Side-chain replacements in an antibody Fv against a WG repeat-containing protein

The target is a WG repeat-containing protein from the Terrabacteria group.

Target sequence: MVTMLFTFNEKGLIDTVYTDSRGRIVDDKIVPTPWQGRFWNYAEHSGMLVPLDGEVAWLLPDSIKPYWRGHITKIDYEFAQ

Starting Fv, with heavy (HC) and light (LC) chains each numbered sequentially: VH: QVQLQQSGAELVKPGASVKLSCKASGYGALYKLIHWVKQRPGQGLEWIGEILIKYGSKNYNQIFEGKATLTVDKSSTTAYLQLSSLTSEDSAVYYCARAAGPYTGLSYWGQGTSVTVSS VL: DIVMTQSPSSLTVTAGEKVTMTCKSSQSLLDSSSGLNFLTWYQQIPGQPPKLLIYWASTRHSGVPDRFTGSGSGTDFTLTISSVQAEDLAVYYCQNNLYNVYTFGVGTKLELK

A model of the two together, with the target as the first chain:
Amino acid sequence: MVTMLFTFNEKGLIDTVYTDSRGRIVDDKIVPTPWQGRFWNYAEHSGMLVPLDGEVAWLLPDSIKPYWRGHITKIDYEFAQ
Amino acid sequence: QVQLQQSGAELVKPGASVKLSCKASGYGALYKLIHWVKQRPGQGLEWIGEILIKYGSKNYNQIFEGKATLTVDKSSTTAYLQLSSLTSEDSAVYYCARAAGPYTGLSYWGQGTSVTVSS
Amino acid sequence: DIVMTQSPSSLTVTAGEKVTMTCKSSQSLLDSSSGLNFLTWYQQIPGQPPKLLIYWASTRHSGVPDRFTGSGSGTDFTLTISSVQAEDLAVYYCQNNLYNVYTFGVGTKLELK
Repeated sequence: MVTMLFTFNEKGLIDTVYTDSRGRIVDDKIVPTPWQGRFWNYAEHSGMLVPLDGEVAWLLPDSIKPYWRGHITKIDYEFAQ
Repeated sequence: QVQLQQSGAELVKPGASVKLSCKASGYGALYKLIHWVKQRPGQGLEWIGEILIKYGSKNYNQIFEGKATLTVDKSSTTAYLQLSSLTSEDSAVYYCARAAGPYTGLSYWGQGTSVTVSS
Repeated sequence: DIVMTQSPSSLTVTAGEKVTMTCKSSQSLLDSSSGLNFLTWYQQIPGQPPKLLIYWASTRHSGVPDRFTGSGSGTDFTLTISSVQAEDLAVYYCQNNLYNVYTFGVGTKLELK
């Protein structure tokens, strides 16, 4: 079972997601490791607020180790009719 | 409401250690990074490091490794700064601080704790 | 490590004047992913904790008056106060927010004549 916890910024938008135990590959073994995702730079697109920037990191005992960061340059929506 | 309540002033002797506290309150405080900042009298700000209360994960400014130790008590949502082998160079105000969101700067500051190292 | 250089070290001005102060980083603060410059400005009134003014080089923090403007990119950044008021007497610090050692500049002190 994987539990994800979400936290919110002052505007009520998600700014962080955490899980206590995400599979991290260390020397060909899967080691459960605390993990965070962070989101910022919200912009309005078609009436929806979307975080344009995100980052994911391992939460190690003696470091916080980001390993991916992304930015959204274009968003297109398709709605069911 | 976000509040950072720091412990009271310390008068300590050279060679001793001191442990400063920063109690965080408000929504999600357990899951936010607490930063520590040093300011010597009449001087600028020095970033010491950061710690995440829930998990204890931390980063240090290299110049403070060996001098500063960051710890937490997650049950009381409190971050600690321990300073070892005190000298007169450690006499300063120490702030804890927190960002409102990722990479948005430090928007919440404690009132500061004065440490005076005197023989 | 990243060195943050602020100039001038102090300014003495008359109320209502426009002031400009600079911050230089020894390395670019442009985050290649976001295209944002992770440079932060703080105001510190004597005897108080610092207050956040501007983040991402040019975004004013909530409640910061319009007379404060941040600009610049890469390694060169500027804080401008369009019409200085008495409550603006403070030391202003820039800070690197891009790298894991979040270095401050030494500050620029603003005084009134």

All structures and binding effects described here are computational predictions, not measurements.

1. Introducing phenylalanine in place of HC Tyr31, asparagine in place of LC Ser34 and leucine in place of LC Phe38 lowers predicted affinity. HC Phe31 retains the contacts with target Leu5, Thr7 and Tyr18, while LC position 34 shifts from target Asp53 to His71. LC Leu38 loses the contact with target Trp40, and the salt bridge between HC Lys32 and target Asp15 disappears. Either loss could contribute. The starting design remains the template, the best design so far.

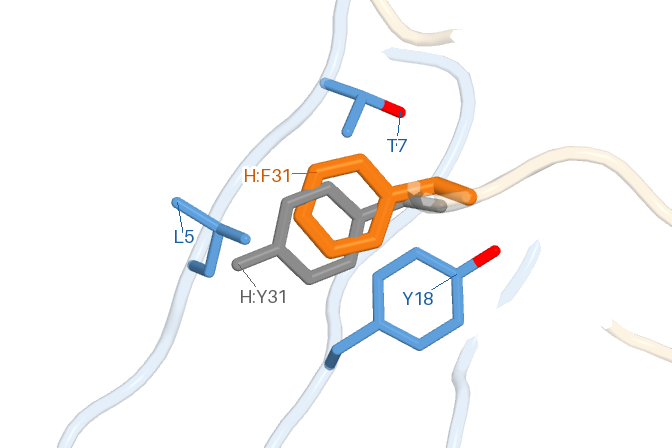
Phenylalanine in place of HC Tyr31 near target Leu5, Thr7 and Tyr18, with the old side chain gray, the new one orange and target residues blue. Only one of the repeated predictions is pictured each time, with dashes for its possible hydrogen bonds; the text follows the consensus of the predictions, so the two can differ.

2. Applied to the template, tyrosine in place of LC Phe38 favors predicted binding. In CDR-L1, phenylalanine rests against target Trp40, whereas tyrosine, with its added hydroxyl, hydrogen-bonds to it. This bond, perhaps with new contacts to target His71, appears to outweigh losses elsewhere, including the salt bridge from LC Asp31 to target Arg69. This variant becomes the template.

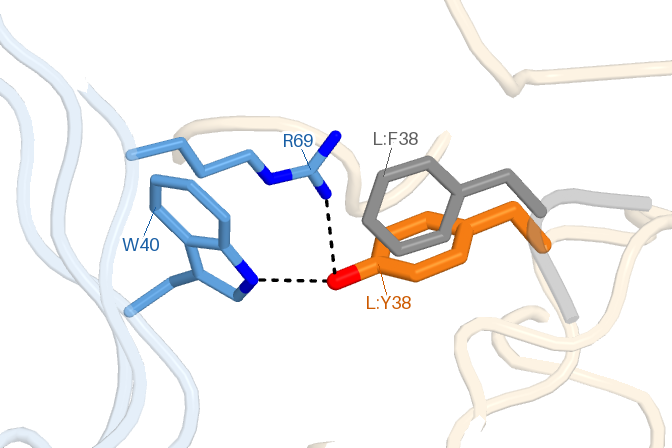
Tyrosine in place of LC Phe38, with target Trp40 and Arg69.

3. Relative to the template, tyrosine in place of HC Lys58 leaves the modelled association about the same. Both residues lie against target Asp62 from CDR-H2. HC Tyr58 gains a hydrogen bond between its backbone and that of target Ile64, but HC Asn59 loses its own bond to that residue, suggesting an even exchange. The replacement is not kept.

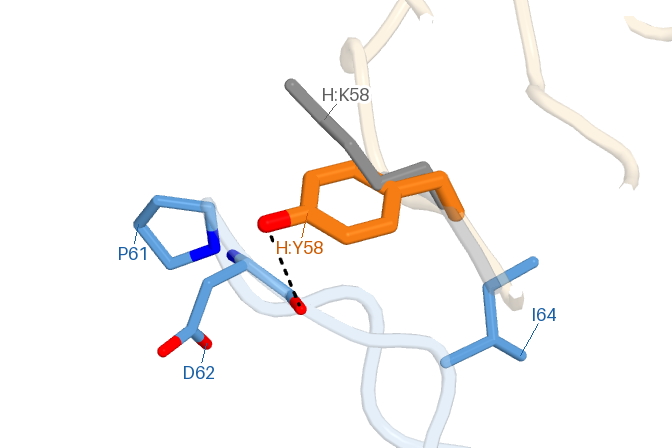
Tyrosine in place of HC Lys58, with target Pro61, Asp62 and Ile64.

4. The variant with glutamate in place of both HC Tyr55 and HC Ser57 and arginine in place of LC Ser34 is predicted to underperform the template by a wide margin. It cannot be placed reliably on the target. In the template, HC Tyr55 lies against target Tyr18, Pro34 and Leu59 and hydrogen-bonds to Asp20, HC Ser57 meets target Leu59, Leu60 and Ile64, and LC Ser34 touches target His71. Carboxylates probably suit the largely nonpolar patch beside Asp20 poorly, although the arginine may also contribute. The template is retained.

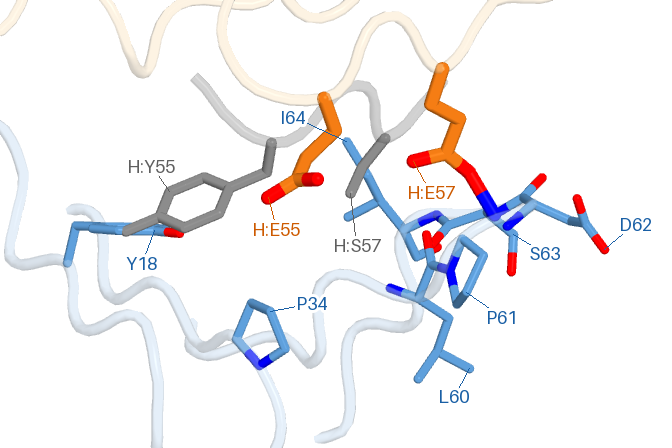
Glutamate in place of HC Tyr55 and HC Ser57, with target residues including Tyr18, Pro34, Leu60 and Ile64.

5. Were the template to take on phenylalanine in place of LC Tyr99, the expected result would be essentially no change in binding. Either ring in this CDR-L3 position rests against target Arg69, so the hydroxyl appears dispensable. The tyrosine stays.

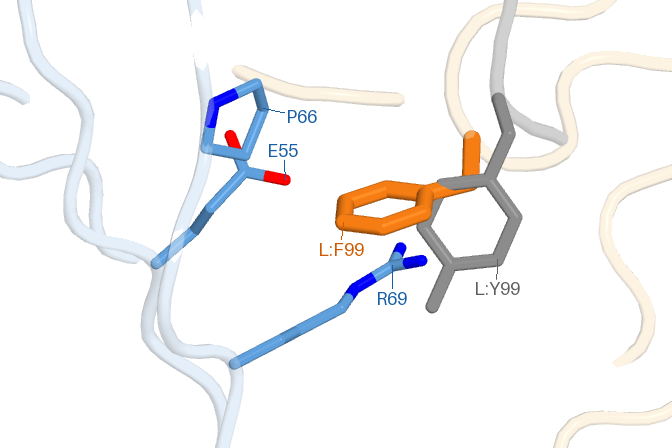
Phenylalanine in place of LC Tyr99, with target Glu55, Pro66 and Arg69.

6. Introducing tyrosine in place of HC Gly56 keeps predicted affinity about level. Like the glycine, the tyrosine only grazes target Pro61, so the extra bulk in CDR-H2 seems to find no partner. The template is unchanged.

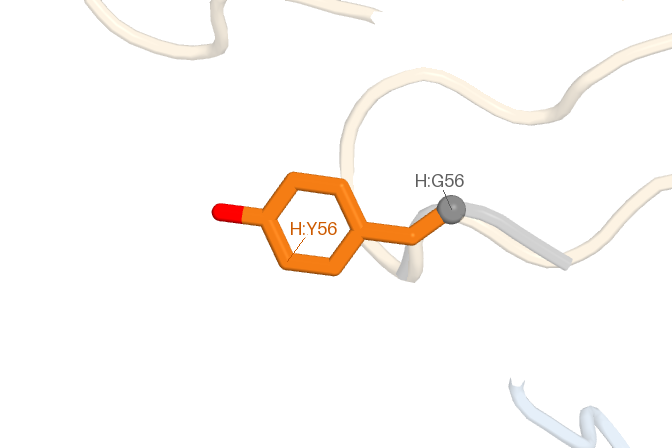
Tyrosine in place of HC Gly56, with no target residue near enough to be drawn.

7. Applied together, arginine in place of HC Tyr31, glutamate in place of HC Tyr55 and phenylalanine in place of LC Tyr38 strongly disfavor predicted binding. No dependable model of the complex emerges. The HC replacements put charges where rings had covered target Leu5, Tyr18, Pro34 and Leu59, and the LC reversion removes the hydroxyl available to target Trp40. Because the starting design has a defined interface with LC Phe38, the charges are the likelier cause. The variant is discarded.

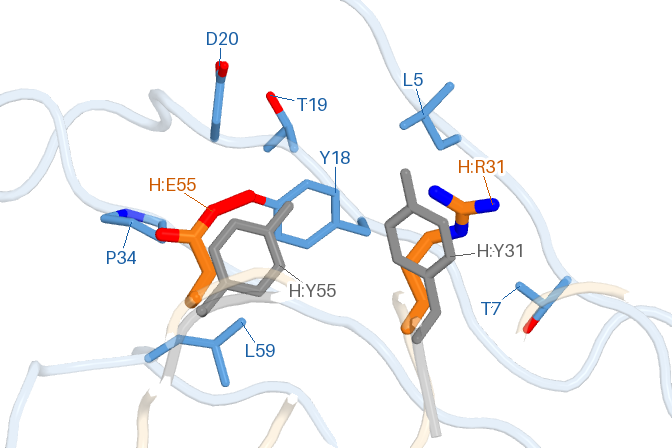
Glutamate in place of HC Tyr55 and arginine in place of HC Tyr31, with target residues including Leu5, Tyr18, Asp20 and Leu59.

8. Relative to the template, arginine in place of HC Tyr108, leucine in place of LC Ser34 and alanine in place of LC Trp56 greatly weaken the computed association. The variant's position on the target is uncertain, so only the former contacts are informative. HC Tyr108 hydrogen-bonds to target Glu10, LC Ser34 touches target His71, and LC Trp56 covers target Trp40 and Asn41. Losing either aromatic residue could be costly, but the effects cannot be separated. The template stands.

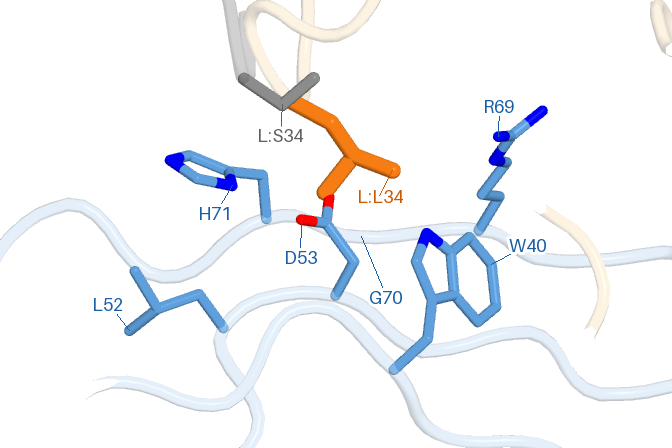
Leucine in place of LC Ser34, overlaid on the template's pose, with target residues including Asp53, Arg69 and His71.

9. The variant with arginine in place of HC Tyr103 and phenylalanine in place of both LC Tyr38 and LC Tyr99 falls far below the template in predicted binding. HC Tyr103, in CDR-H3, lies against target Trp40 and hydrogen-bonds to Arg38 and Glu55. The arginine forms a salt bridge with target Glu55 but loses Arg38 and brings positive charge near Arg69. LC Phe38 gives up the bond to target Trp40, and LC Phe99 loses steady contact with target Arg69. Repulsion and lost hydrogen bonds plausibly outweigh the gains. No replacement is kept.

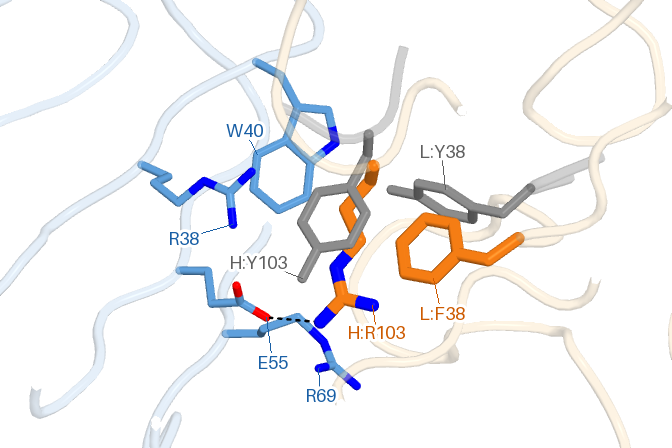
Arginine in place of HC Tyr103 and phenylalanine in place of LC Tyr38, with target Arg38, Trp40, Glu55 and Arg69.

10. Were the template to take on tyrosine in place of HC Lys58, serine in place of HC Pro102 and glycine in place of LC Ser34, predicted binding would improve. The CDR-H3 proline sits against target Asp15, Arg38 and Trp40 but cannot donate hydrogen bonds. Serine bonds to Asp15 through both backbone and side chain, also bonds to Arg38, and stays against Trp40. HC Tyr58 repeats the exchange that was neutral in variant 3, and LC Gly34 loses contact with target His71. The serine is thus a plausible contributor, though it is not tested alone. All three replacements enter the template.

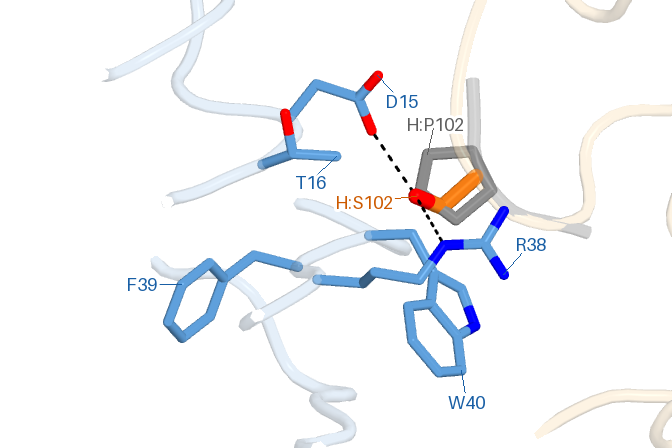
Serine in place of HC Pro102, with target residues including Asp15, Arg38 and Trp40.

11. Introducing leucine in place of HC Ala100, aspartate in place of HC Ser102 and glutamine in place of LC Asn100 sharply lowers predicted affinity. HC Asp102 forms a salt bridge with target Arg38 but loses the bonds to Asp15, whose negative charge may repel it. HC Leu100 still meets target Glu10, LC Gln100 loses a marginal contact with target Pro66, and LC Tyr99 leaves target Arg69. Disengagement from Asp15 is a possible cause, though not an isolated one. The template is retained.

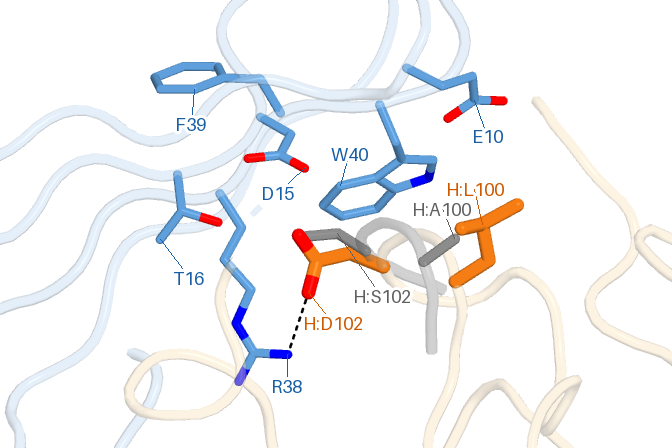
Aspartate in place of HC Ser102 and leucine in place of HC Ala100, with target residues including Glu10, Asp15 and Arg38.

12. Applied to the template, proline in place of HC Leu33, glycine in place of HC Ala100 and tyrosine in place of LC His61 favor modelled binding. In CDR-L2, the histidine scarcely reaches target Glu10, whereas the longer tyrosine lies against it and forms a hydrogen bond. HC Gly100 only brushes Glu10 and its neighbors, possibly making room, and HC position 33 remains peripheral. Elsewhere, HC Lys32 gains a bond to the backbone of target Phe8, HC Tyr108 adds packing against target Glu10, and HC Glu50 meets target Ile64, while HC Tyr103 leaves target Arg38. The gain may reflect a better fit around Glu10 but cannot be assigned to one replacement. This variant becomes the template.

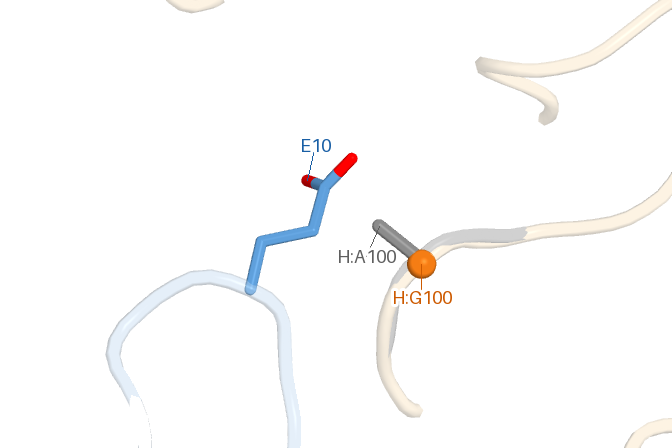
Glycine in place of HC Ala100, with target Glu10.

13. Relative to the template, glycine in place of LC Leu98 does not appreciably alter the predicted association. A glancing CDR-L3 contact with target Arg69 becomes a backbone hydrogen bond. The contacts do not explain why this brings no benefit, and the leucine stays.

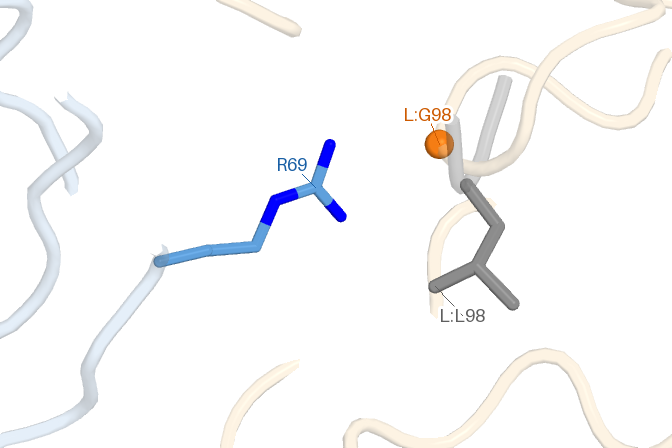
Glycine in place of LC Leu98, with target Arg69.

14. The variant with aspartate in place of HC Tyr27, valine in place of HC Tyr58 and methionine in place of HC Ser107 is expected to bind less well than the template. In CDR-H1, HC Tyr27 lies against target Thr7 and Phe8 and bonds to the Phe8 backbone, whereas aspartate makes no lasting contact. HC Val58 preserves the contacts with target Asp62 and Ile64. HC Met107 settles against target Glu10, while HC Tyr108 loses its hold there. The lost contacts of HC Tyr27 and HC Tyr108 may explain the decline. The template stands.

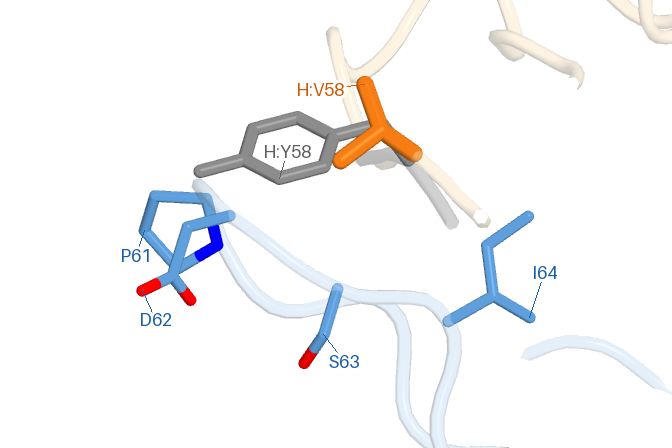
Valine in place of HC Tyr58, with target Pro61, Asp62, Ser63 and Ile64.

15. Were the template to take on glutamine in place of LC Ser33, computed binding would stay about the same. Both residues touch target His71, and the longer side chain adds no new interaction. The serine is retained.

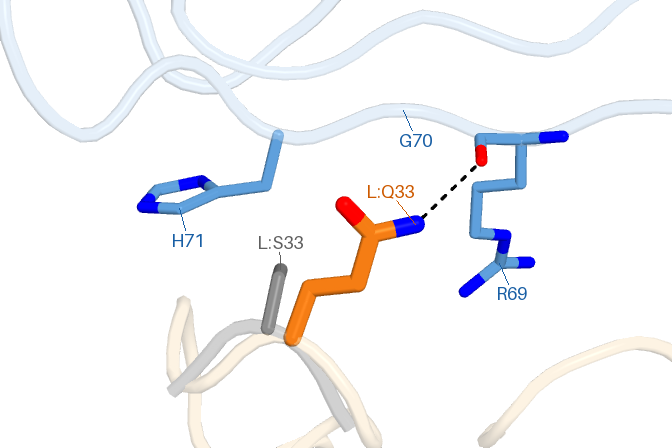
Glutamine in place of LC Ser33, with target Arg69, Gly70 and His71.

16. Introducing asparagine in place of HC Tyr31, valine in place of HC Leu52 and tryptophan in place of HC Tyr103 lowers predicted affinity. HC Asn31 keeps target Tyr18 but loses Leu5 and Thr7, and the shorter HC Val52 no longer reaches target Leu59. HC Trp103 rests against target Trp40 and Arg69 without the tyrosine's hydrogen bonds to Glu55 and Arg69. A new salt bridge from HC Lys54 to target Asp20 apparently does not compensate. The variant is discarded.

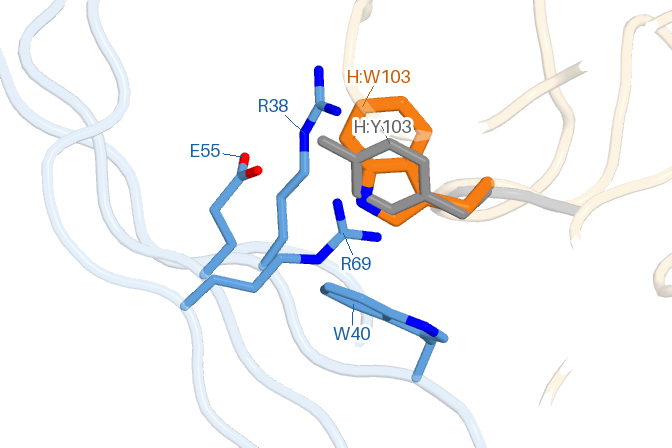
Tryptophan in place of HC Tyr103, with target Arg38, Trp40, Glu55 and Arg69.

The best design overall is variant 12, which is predicted to bind far better than the starting Fv. It carries HC Pro33, Tyr58, Gly100 and Ser102, together with LC Gly34, Tyr38 and Tyr61.

Final sequence: VH: QVQLQQSGAELVKPGASVKLSCKASGYGALYKPIHWVKQRPGQGLEWIGEILIKYGSYNYNQIFEGKATLTVDKSSTTAYLQLSSLTSEDSAVYYCARAGGSYTGLSYWGQGTSVTVSS VL: DIVMTQSPSSLTVTAGEKVTMTCKSSQSLLDSSGGLNYLTWYQQIPGQPPKLLIYWASTRYSGVPDRFTGSGSGTDFTLTISSVQAEDLAVYYCQNNLYNVYTFGVGTKLELK

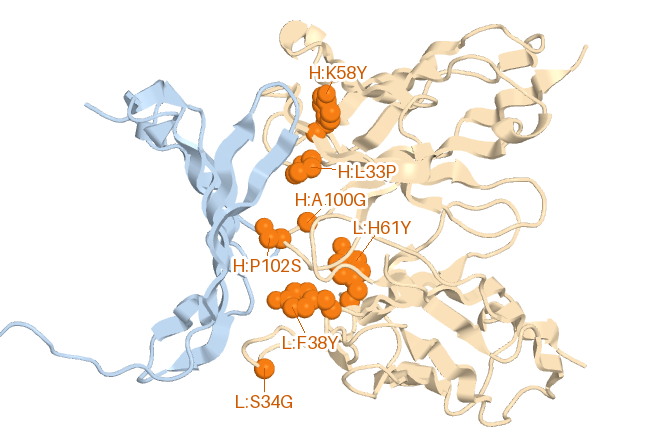
The final complex, with the target pale blue, the binder pale orange and side chains that differ from the start as orange spheres.

The predictions favor a binder rich in aromatic residues that both cover the target and hydrogen-bond to it. The clearest case is LC Tyr38 at target Trp40, the only improvement traced to a single replacement. Evidence from combined replacements supports HC Tyr103 at target Trp40, Glu55 and Arg69, LC Trp56 at target Trp40 and Asn41, and HC Tyr108 and LC Tyr61 at target Glu10. It likewise supports HC Tyr27 and Tyr31 along target Leu5, Thr7, Phe8 and Tyr18, and HC Tyr55 on the nonpolar patch beside target Asp20. Within CDR-H3, the favored designs also use small, uncharged residues: serine at HC 102, bridging target Asp15 and Arg38, and glycine at HC 100.

The predictions disfavor variants that exchange these rings for charged or smaller side chains. They also disfavor variants that add charge at HC 102 or HC 103, where acidic and basic target residues lie close together, even when a salt bridge forms. The single replacements tried at HC 56 and 58 and LC 33, 98 and 99 make little predicted difference.